Student: The target is a YecA family protein from Pseudomonas.

Target sequence: MSNPITDQELDELGELLFKYGNDDAILDVSELDGFVNALCSSPHLLLPSEWLPEVSGGKLPRFKSKAQAQRYTDLIIKFYNTVAIMLSEATDELNLFFEVRDTAQGEIVVLEEWCFGYMRGVRLGRWTELPAQLQKYLDAIALHGSEENFSVLDKMSLEEHQATVPLVVDAVHVLYLYQRQQRLG

Starting nanobody: EVQLVESGGGLVRAGGSLRLSCAASLRSPNTFIKLMGWFRQDPGKEREFVAAIRWSNGFTSYPDSVKGRFTISKDNARNAVYLQMNNLKPEDTAVYYCAVNLHPRSGRGDYDYWGQGTQVTVSS

Modelled complex:
Amino acid sequence: MSNPITDQELDELGELLFKYGNDDAILDVSELDGFVNALCSSPHLLLPSEWLPEVSGGKLPRFKSKAQAQRYTDLIIKFYNTVAIMLSEATDELNLFFEVRDTAQGEIVVLEEWCFGYMRGVRLGRWTELPAQLQKYLDAIALHGSEENFSVLDKMSLEEHQATVPLVVDAVHVLYLYQRQQRLG
Amino acid sequence: EVQLVESGGGLVRAGGSLRLSCAASLRSPNTFIKLMGWFRQDPGKEREFVAAIRWSNGFTSYPDSVKGRFTISKDNARNAVYLQMNNLKPEDTAVYYCAVNLHPRSGRGDYDYWGQGTQVTVSS
């Protein structure tokens, strides 16, 4: 990454998202990462004025100061730019901000906030119907990111759930490349 | 369905301390806690927010009425939260309810499931 957000900045961003969030806002970095990845992969790239309101849940937060308002916005935009650069330059691995949790069964990857954020970006970006052979990639993300699949997730074993992690990673790369090519063509 | 079990309530003198516990029994290994919190309620009144903790990053929120006296914490392995209540006052007397919001989202906004409550009584 040529302009990487630092670990300290990521912690600060997470704090600000939670502090200034509401019921309709993006409340953590994992959901924001999914959202921004989808925005960067949209048929038409939205301006910050078009997607920033979604991050705050469609309401202007009651910031404690002008400096906090500026910092909130600056970190969100820096995060967006970091993701955009990663996607444009990626040749091997994508760095996706999935949540990892310690459980009684060990460490597990929690995909649901990330995938919820991605599907949120798909809706905001007004994605059109994908070719049939690519729809399975969006379906892999939607499994975790759409409320209609709650009962499907409920019936999966933990092993089955964790096996979907690499499928989501593959889907992000494939969908980005497809949509970028469509924009250039 | 999620079951929430509160414990730790009781009678305490003003200035004393109590620690409340709440464990979530999740029915699916793929249902994860997003947010847990505590509310309290006097008979005939609306529930009042007391504390919340976000599972992903441990960030907490409190109203001014309890800030500095109450501390919420979590135990990831047990799917549990705790409310340490110090310097208790008679106005803290209430039924305390545990609540949880889950991944995947069950809906927009508030907590998805609520416990049955535990009584805290603070005597003068």

Tutor: Every structure and binding outcome here is predicted from models of the complex, not measured.

Student: Numbering each chain sequentially, what does histidine in place of binder Arg105 do?

Tutor: This CDR3 arginine rests on target Phe116, near the like charge of Arg120. The change ranks worse and is dropped. No reliable pose emerges, so contacts cannot explain why.

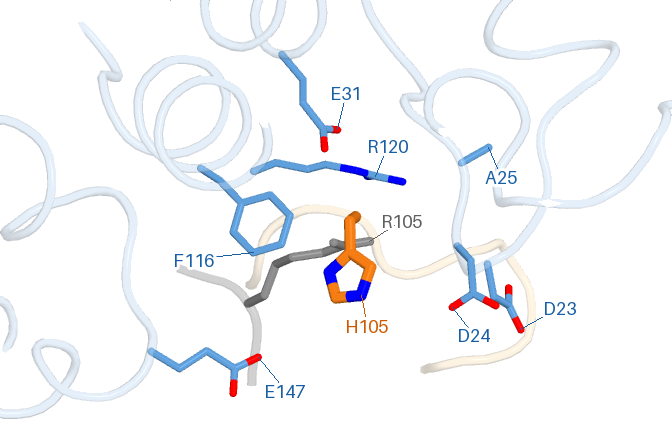
Histidine (orange) in place of Arg105 (gray), overlaid on the earlier pose near target Phe116 and Arg120 (blue). In every panel, a dashed line is a polar contact in that particular model; some don't hold up in repeat predictions, and the text doesn't count them.

Student: And tyrosine in place of Phe59?

Tutor: In CDR2, Phe59 lies against the target's helical Gly14, Glu15 and Phe18. The change is predicted to be harmless, but is not kept. Tyrosine retains that packing and hydrogen-bonds to target Asp11's backbone, perhaps offsetting a salt bridge lost by binder Lys34.

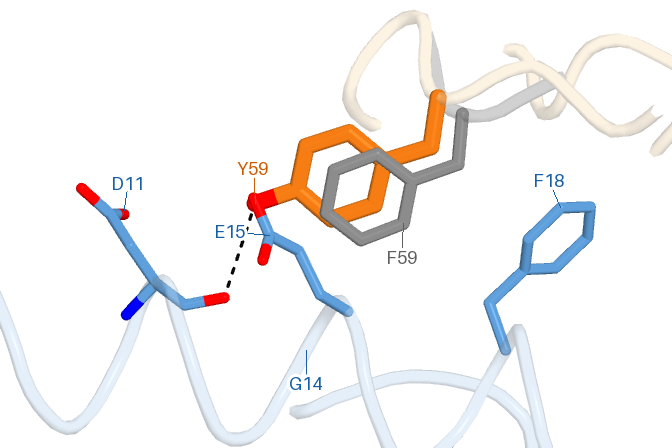
Tyrosine in place of Phe59, beside target Asp11, Gly14, Glu15 and Phe18.

Student: What about lysine in place of Arg54, with asparagine in place of His103?

Tutor: Arg54 touches target Phe18 and Leu27 and forms salt bridges with Asp28 and Glu113; His103 meets target Glu112 and Glu113. Predicted affinity rises, making this the reference, the design that later changes build on. Lysine preserves arginine's contacts, and asparagine adds a hydrogen bond to Glu113. Either could be responsible.

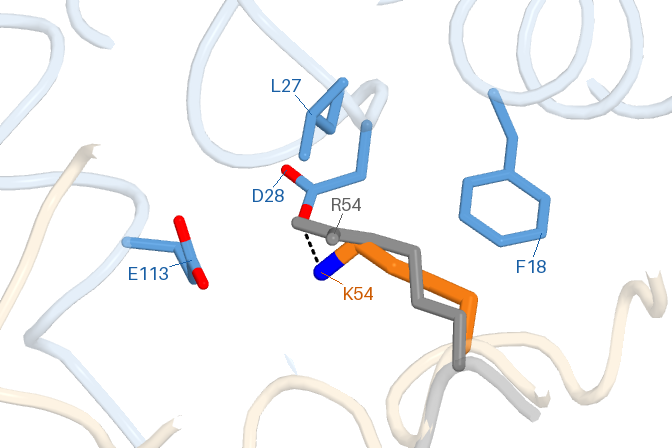
Lysine in place of Arg54, among target Phe18, Leu27, Asp28 and Glu113.

Student: Aspartate in place of Phe59, plus phenylalanine in place of Asp110?

Tutor: Phe59 covers the target helix around Phe18, while Asp110 sits near the similarly charged target Asp23. The pair ranks far worse, with no dependable pose. Trading a packed ring for a charge may be costly, but neither change is isolated.

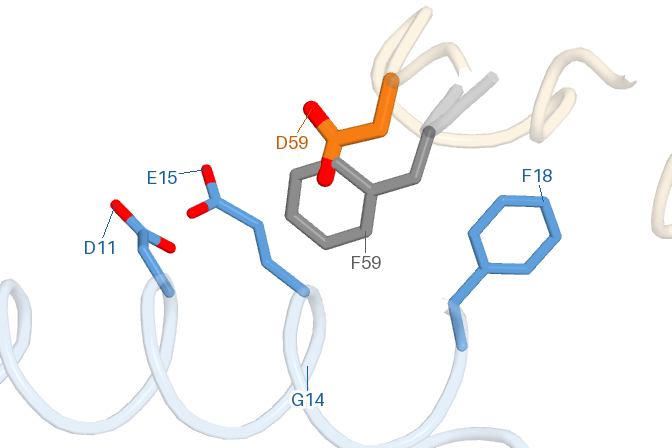
Aspartate in place of Phe59, near target Glu15 and Phe18.

Student: How does tyrosine fare in place of both Ser56 and Ser106?

Tutor: Ser56 contacts target Glu99, and Ser106 grazes target Glu147. The modelled interaction gets weaker. Tyr56 additionally reaches target Asp28 and Ser30, but Tyr106 finds no steady partner. Binder Asn103 loses its hydrogen bond, suggesting that the bulk disturbs the fit.

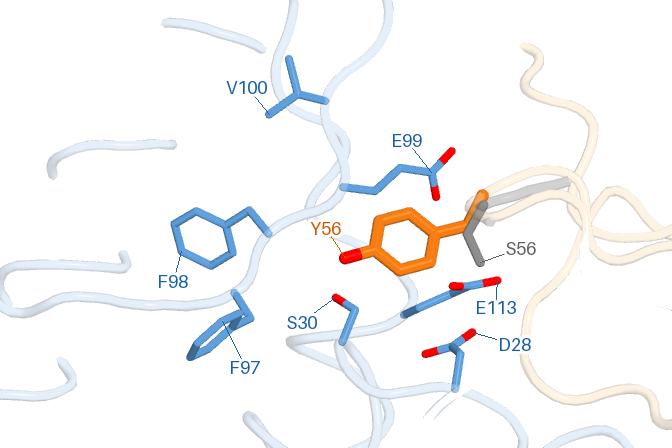
Tyrosine in place of Ser56, with target Asp28, Ser30 and Glu99.

Student: Arginine in place of Lys54, and glutamate in place of Arg105?

Tutor: Lys54 bridges target Asp28 and Glu113; Arg105 now only brushes target Glu147 and Phe150. The calculation strongly disfavors the pair and yields no trustworthy pose. Glutamate might repel this acidic surface, though the arginine may also contribute.

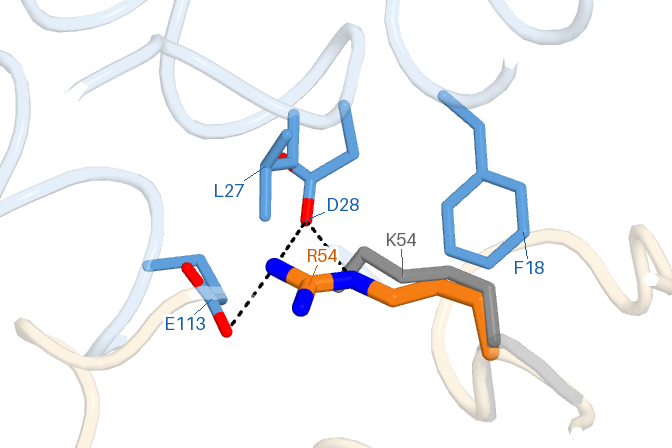
Arginine in place of Lys54, near target Asp28 and Glu113.

Student: What about just alanine in place of Arg105?

Tutor: Again, the arginine only skims target Glu147 and Phe150. Predicted affinity holds level, and the reference stays. Alanine scarcely reaches Glu147, and neighboring contacts rearrange. The long side chain seems dispensable in this design.

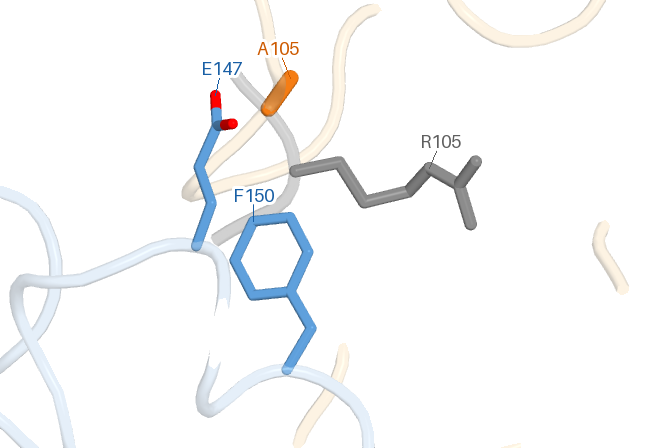
Alanine in place of Arg105, beside target Glu147 and Phe150.

Student: Arginine in place of Phe59, with glycine in place of Asp110?

Tutor: The ring lies against target Gly14, Glu15 and Phe18, the aspartate near target Asp23. This round is predicted to be very harmful, and the pose is uncertain. Losing the ring is again a plausible cause, but both rounds that remove it also remove Asp110.

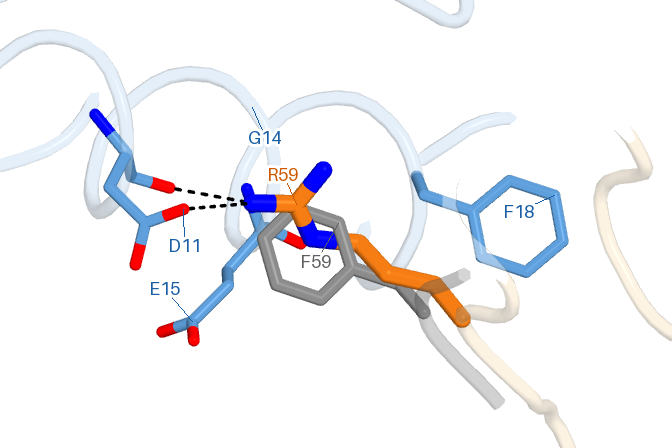
Arginine in place of Phe59, near target Gly14, Glu15 and Phe18.

Student: And isoleucine in place of Leu35, with proline in place of Gly107?

Tutor: Leu35, in CDR1, leans on target Phe18; Gly107 hardly meets target Glu147. The result ranks worse. Proline reaches Phe18, but isoleucine nearly loses it. Altered branching or a stiffer loop could be the cost.

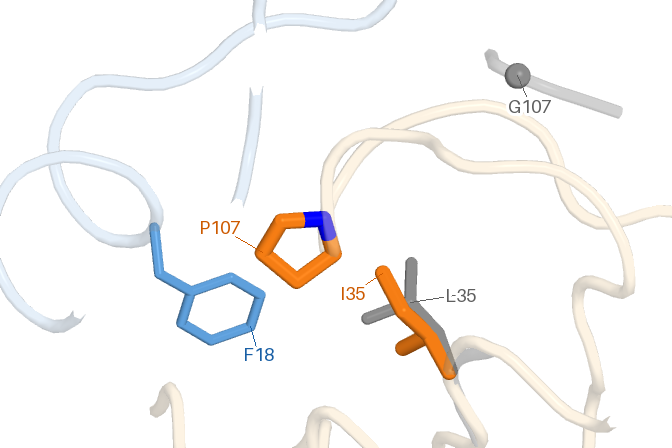
Isoleucine and proline in place of Leu35 and Gly107 near target Phe18, with the old binder overlaid on the new pose.

Student: Tyrosine in place of Phe32?

Tutor: Phe32 nestles among target Ile108, Val110, Glu112 and His161. Predicted affinity falls. Tyrosine keeps only Val110 and picks up target Arg101, so the hydroxyl probably fits this partly hydrophobic site poorly.

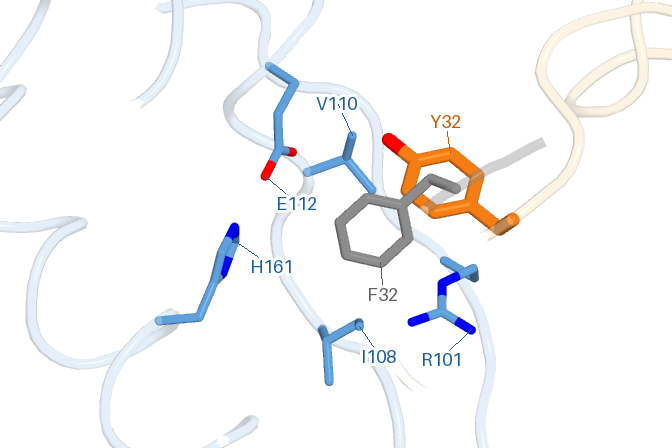
Tyrosine in place of Phe32, among target Arg101, Ile108, Val110 and His161.

Student: What does leucine in place of Gly107 do?

Tutor: The glycine makes only glancing contact with target Glu147. The modelled interaction gets stronger, and this becomes the reference. The pose shifts: leucine settles against target Phe18, Gly21 and Asn22, and its backbone hydrogen-bonds to Asp23. Binder Lys34 also gains a salt bridge to target Glu112. Covering Phe18 with a nonpolar side chain, together with these new bonds, likely outweighs the loss of binder Asn103's hydrogen bond.

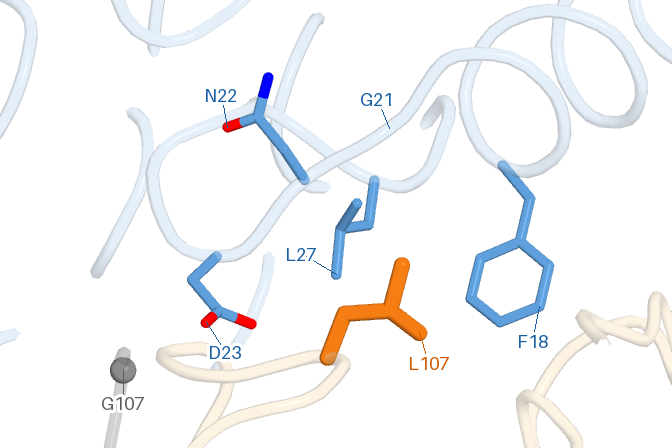
Leucine in place of Gly107 near target Phe18, Gly21, Asn22 and Asp23, with the old binder overlaid on the new pose.

Student: Phenylalanine in place of Gly109?

Tutor: Gly109's backbone hydrogen-bonds to target Asp23. Predicted affinity falls sharply. The bond survives and the ring touches target Gly21, Asn22 and Leu27, but binder Lys34 loses its bridge to target Glu112. The loop may need glycine's small size or flexibility.

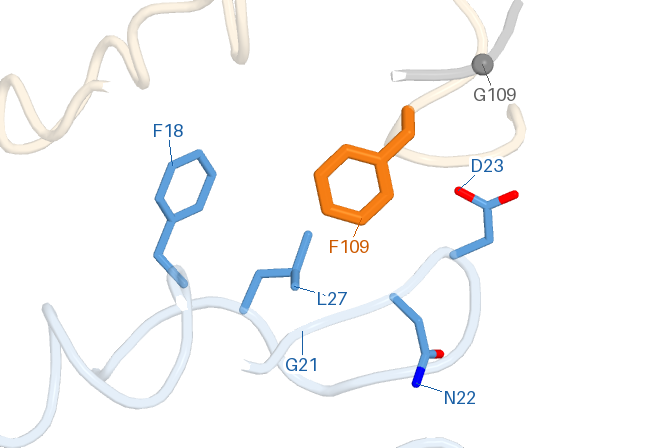
Phenylalanine in place of Gly109 near target Asn22, Asp23 and Leu27, with the old binder overlaid on the new pose.

Student: Tyrosine in place of both Leu107 and Arg108?

Tutor: Both bond to target Asp23 through their backbones, and Leu107 also covers target Phe18, Gly21 and Asn22. The calculation disfavors the pair. Neither tyrosine makes much contact, so losing that anchorage probably explains it.

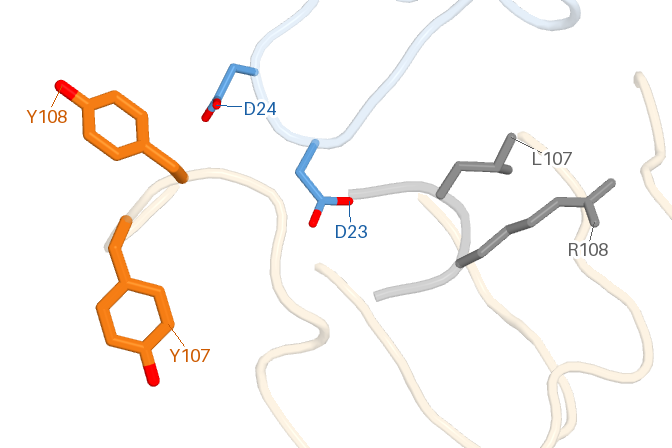
Tyrosines in place of Leu107 and Arg108 near target Asp23 and Asp24, with the old binder overlaid on the new pose.

Student: Aspartate in place of Pro29, and histidine in place of Asn103?

Tutor: Pro29 grazes target Leu158, while Asn103 now rests on target Phe116 and Phe150. The pair is predicted to be helpful and joins the reference. Aspartate sits more firmly against Leu158. The restored histidine hydrogen-bonds to target Glu112 and Asp154 and touches Phe150 and Leu153. It may suit the shifted pose, though the credit cannot be divided.

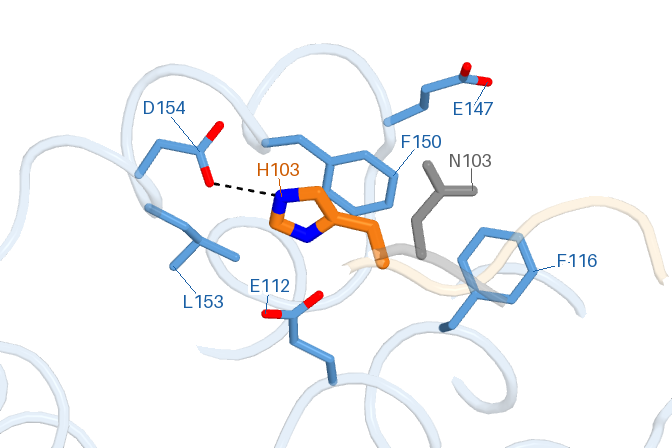
Histidine in place of Asn103, among target Glu112, Phe150, Leu153 and Asp154.

Student: How about leucine in place of Asn30, with methionine in place of Leu35?

Tutor: Asn30 hydrogen-bonds to target Met156's backbone and touches Leu158; Leu35 contacts target Phe18. The ranking is about the same, so neither is kept. Leu30 trades the bond for packing along target Ser157 and Leu158, and methionine still meets Phe18, apparently an even exchange.

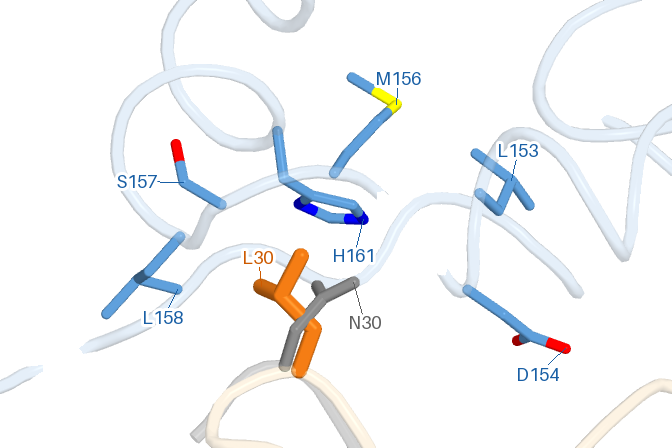
Leucine in place of Asn30, beside target Met156, Ser157 and Leu158.

Student: Leucine in place of Lys54, plus asparagine in place of Thr60?

Tutor: Lys54 pairs with target Asp28 and Glu113 and touches Phe18; Thr60 only skims target Phe18 and Lys19. The modelled interaction weakens. Leucine keeps Phe18 but forfeits the salt bridges, the likelier cause since Asn60 remains peripheral.

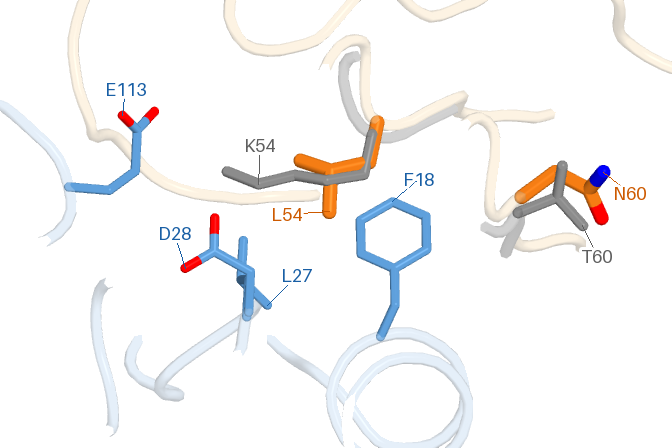
Leucine and asparagine in place of Lys54 and Thr60, with target Phe18, Asp28 and Glu113.

Student: Serine in place of Asn30, with arginine in place of Lys54?

Tutor: Asn30 holds target Met156 and Leu158, and Lys54 engages target Phe18, Asp28 and Glu113. This round ranks far worse. Both new residues keep the same partners, so the contacts do not explain it.

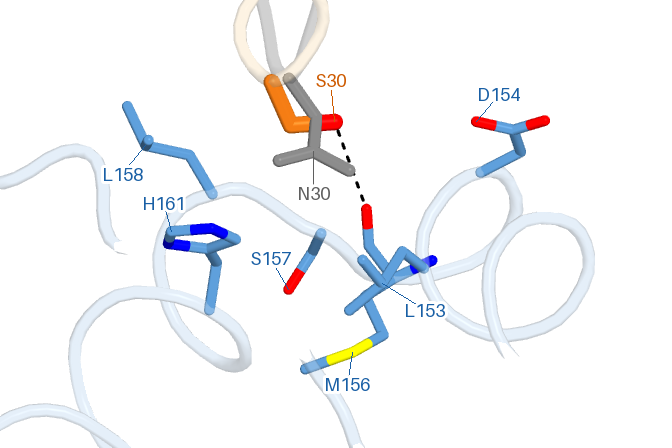
Serine in place of Asn30, near target Met156 and Leu158.

Student: And serine in place of Asp29?

Tutor: Asp29 lies against target Leu158. Predicted affinity is essentially unchanged, and the reference stands. Serine hardly reaches Leu158, suggesting that neither that contact nor the charge is essential.

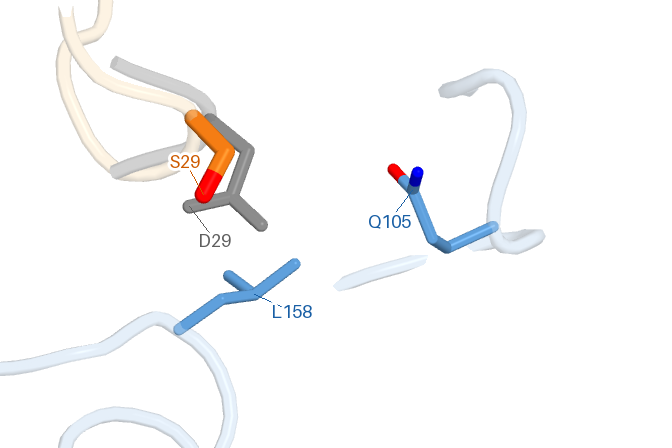
Serine in place of Asp29, with target Gln105 and Leu158.

Student: Which design comes out best overall?

Tutor: The one carrying Asp29, Lys54 and Leu107, with His103 restored. Its predicted binding is far stronger than the starting design's, and its interface is modelled with confidence.

Its sequence: EVQLVESGGGLVRAGGSLRLSCAASLRSDNTFIKLMGWFRQDPGKEREFVAAIKWSNGFTSYPDSVKGRFTISKDNARNAVYLQMNNLKPEDTAVYYCAVNLHPRSLRGDYDYWGQGTQVTVSS

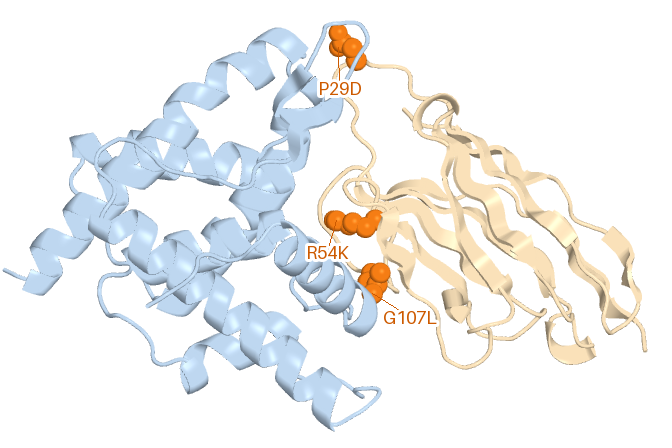
The final complex, with the target pale blue, the binder pale orange and side chains differing from the start as orange spheres.

Student: So what does this target want from a binder?

Tutor: The predictions favor nonpolar cover around target Phe18, with leucine at binder position 107, an aromatic ring at 59, and leucine or methionine at 35. They also favor phenylalanine at 32, against target Ile108 and Val110.

The target's acids call for positive charges and hydrogen bonds. In the best model, binder Lys54 pairs with target Asp28 and Glu113, binder Lys34 with target Glu112, and binder His103 with target Glu112 and Asp154, while the CDR3 backbone at 107 to 109 holds target Asp23.

The calculation argues against tyrosine at 32, histidine at 105 and phenylalanine at 109. On the less direct evidence of paired changes, it also disfavors a charge at 59, arginine or leucine at 54, and proline or tyrosine at 107.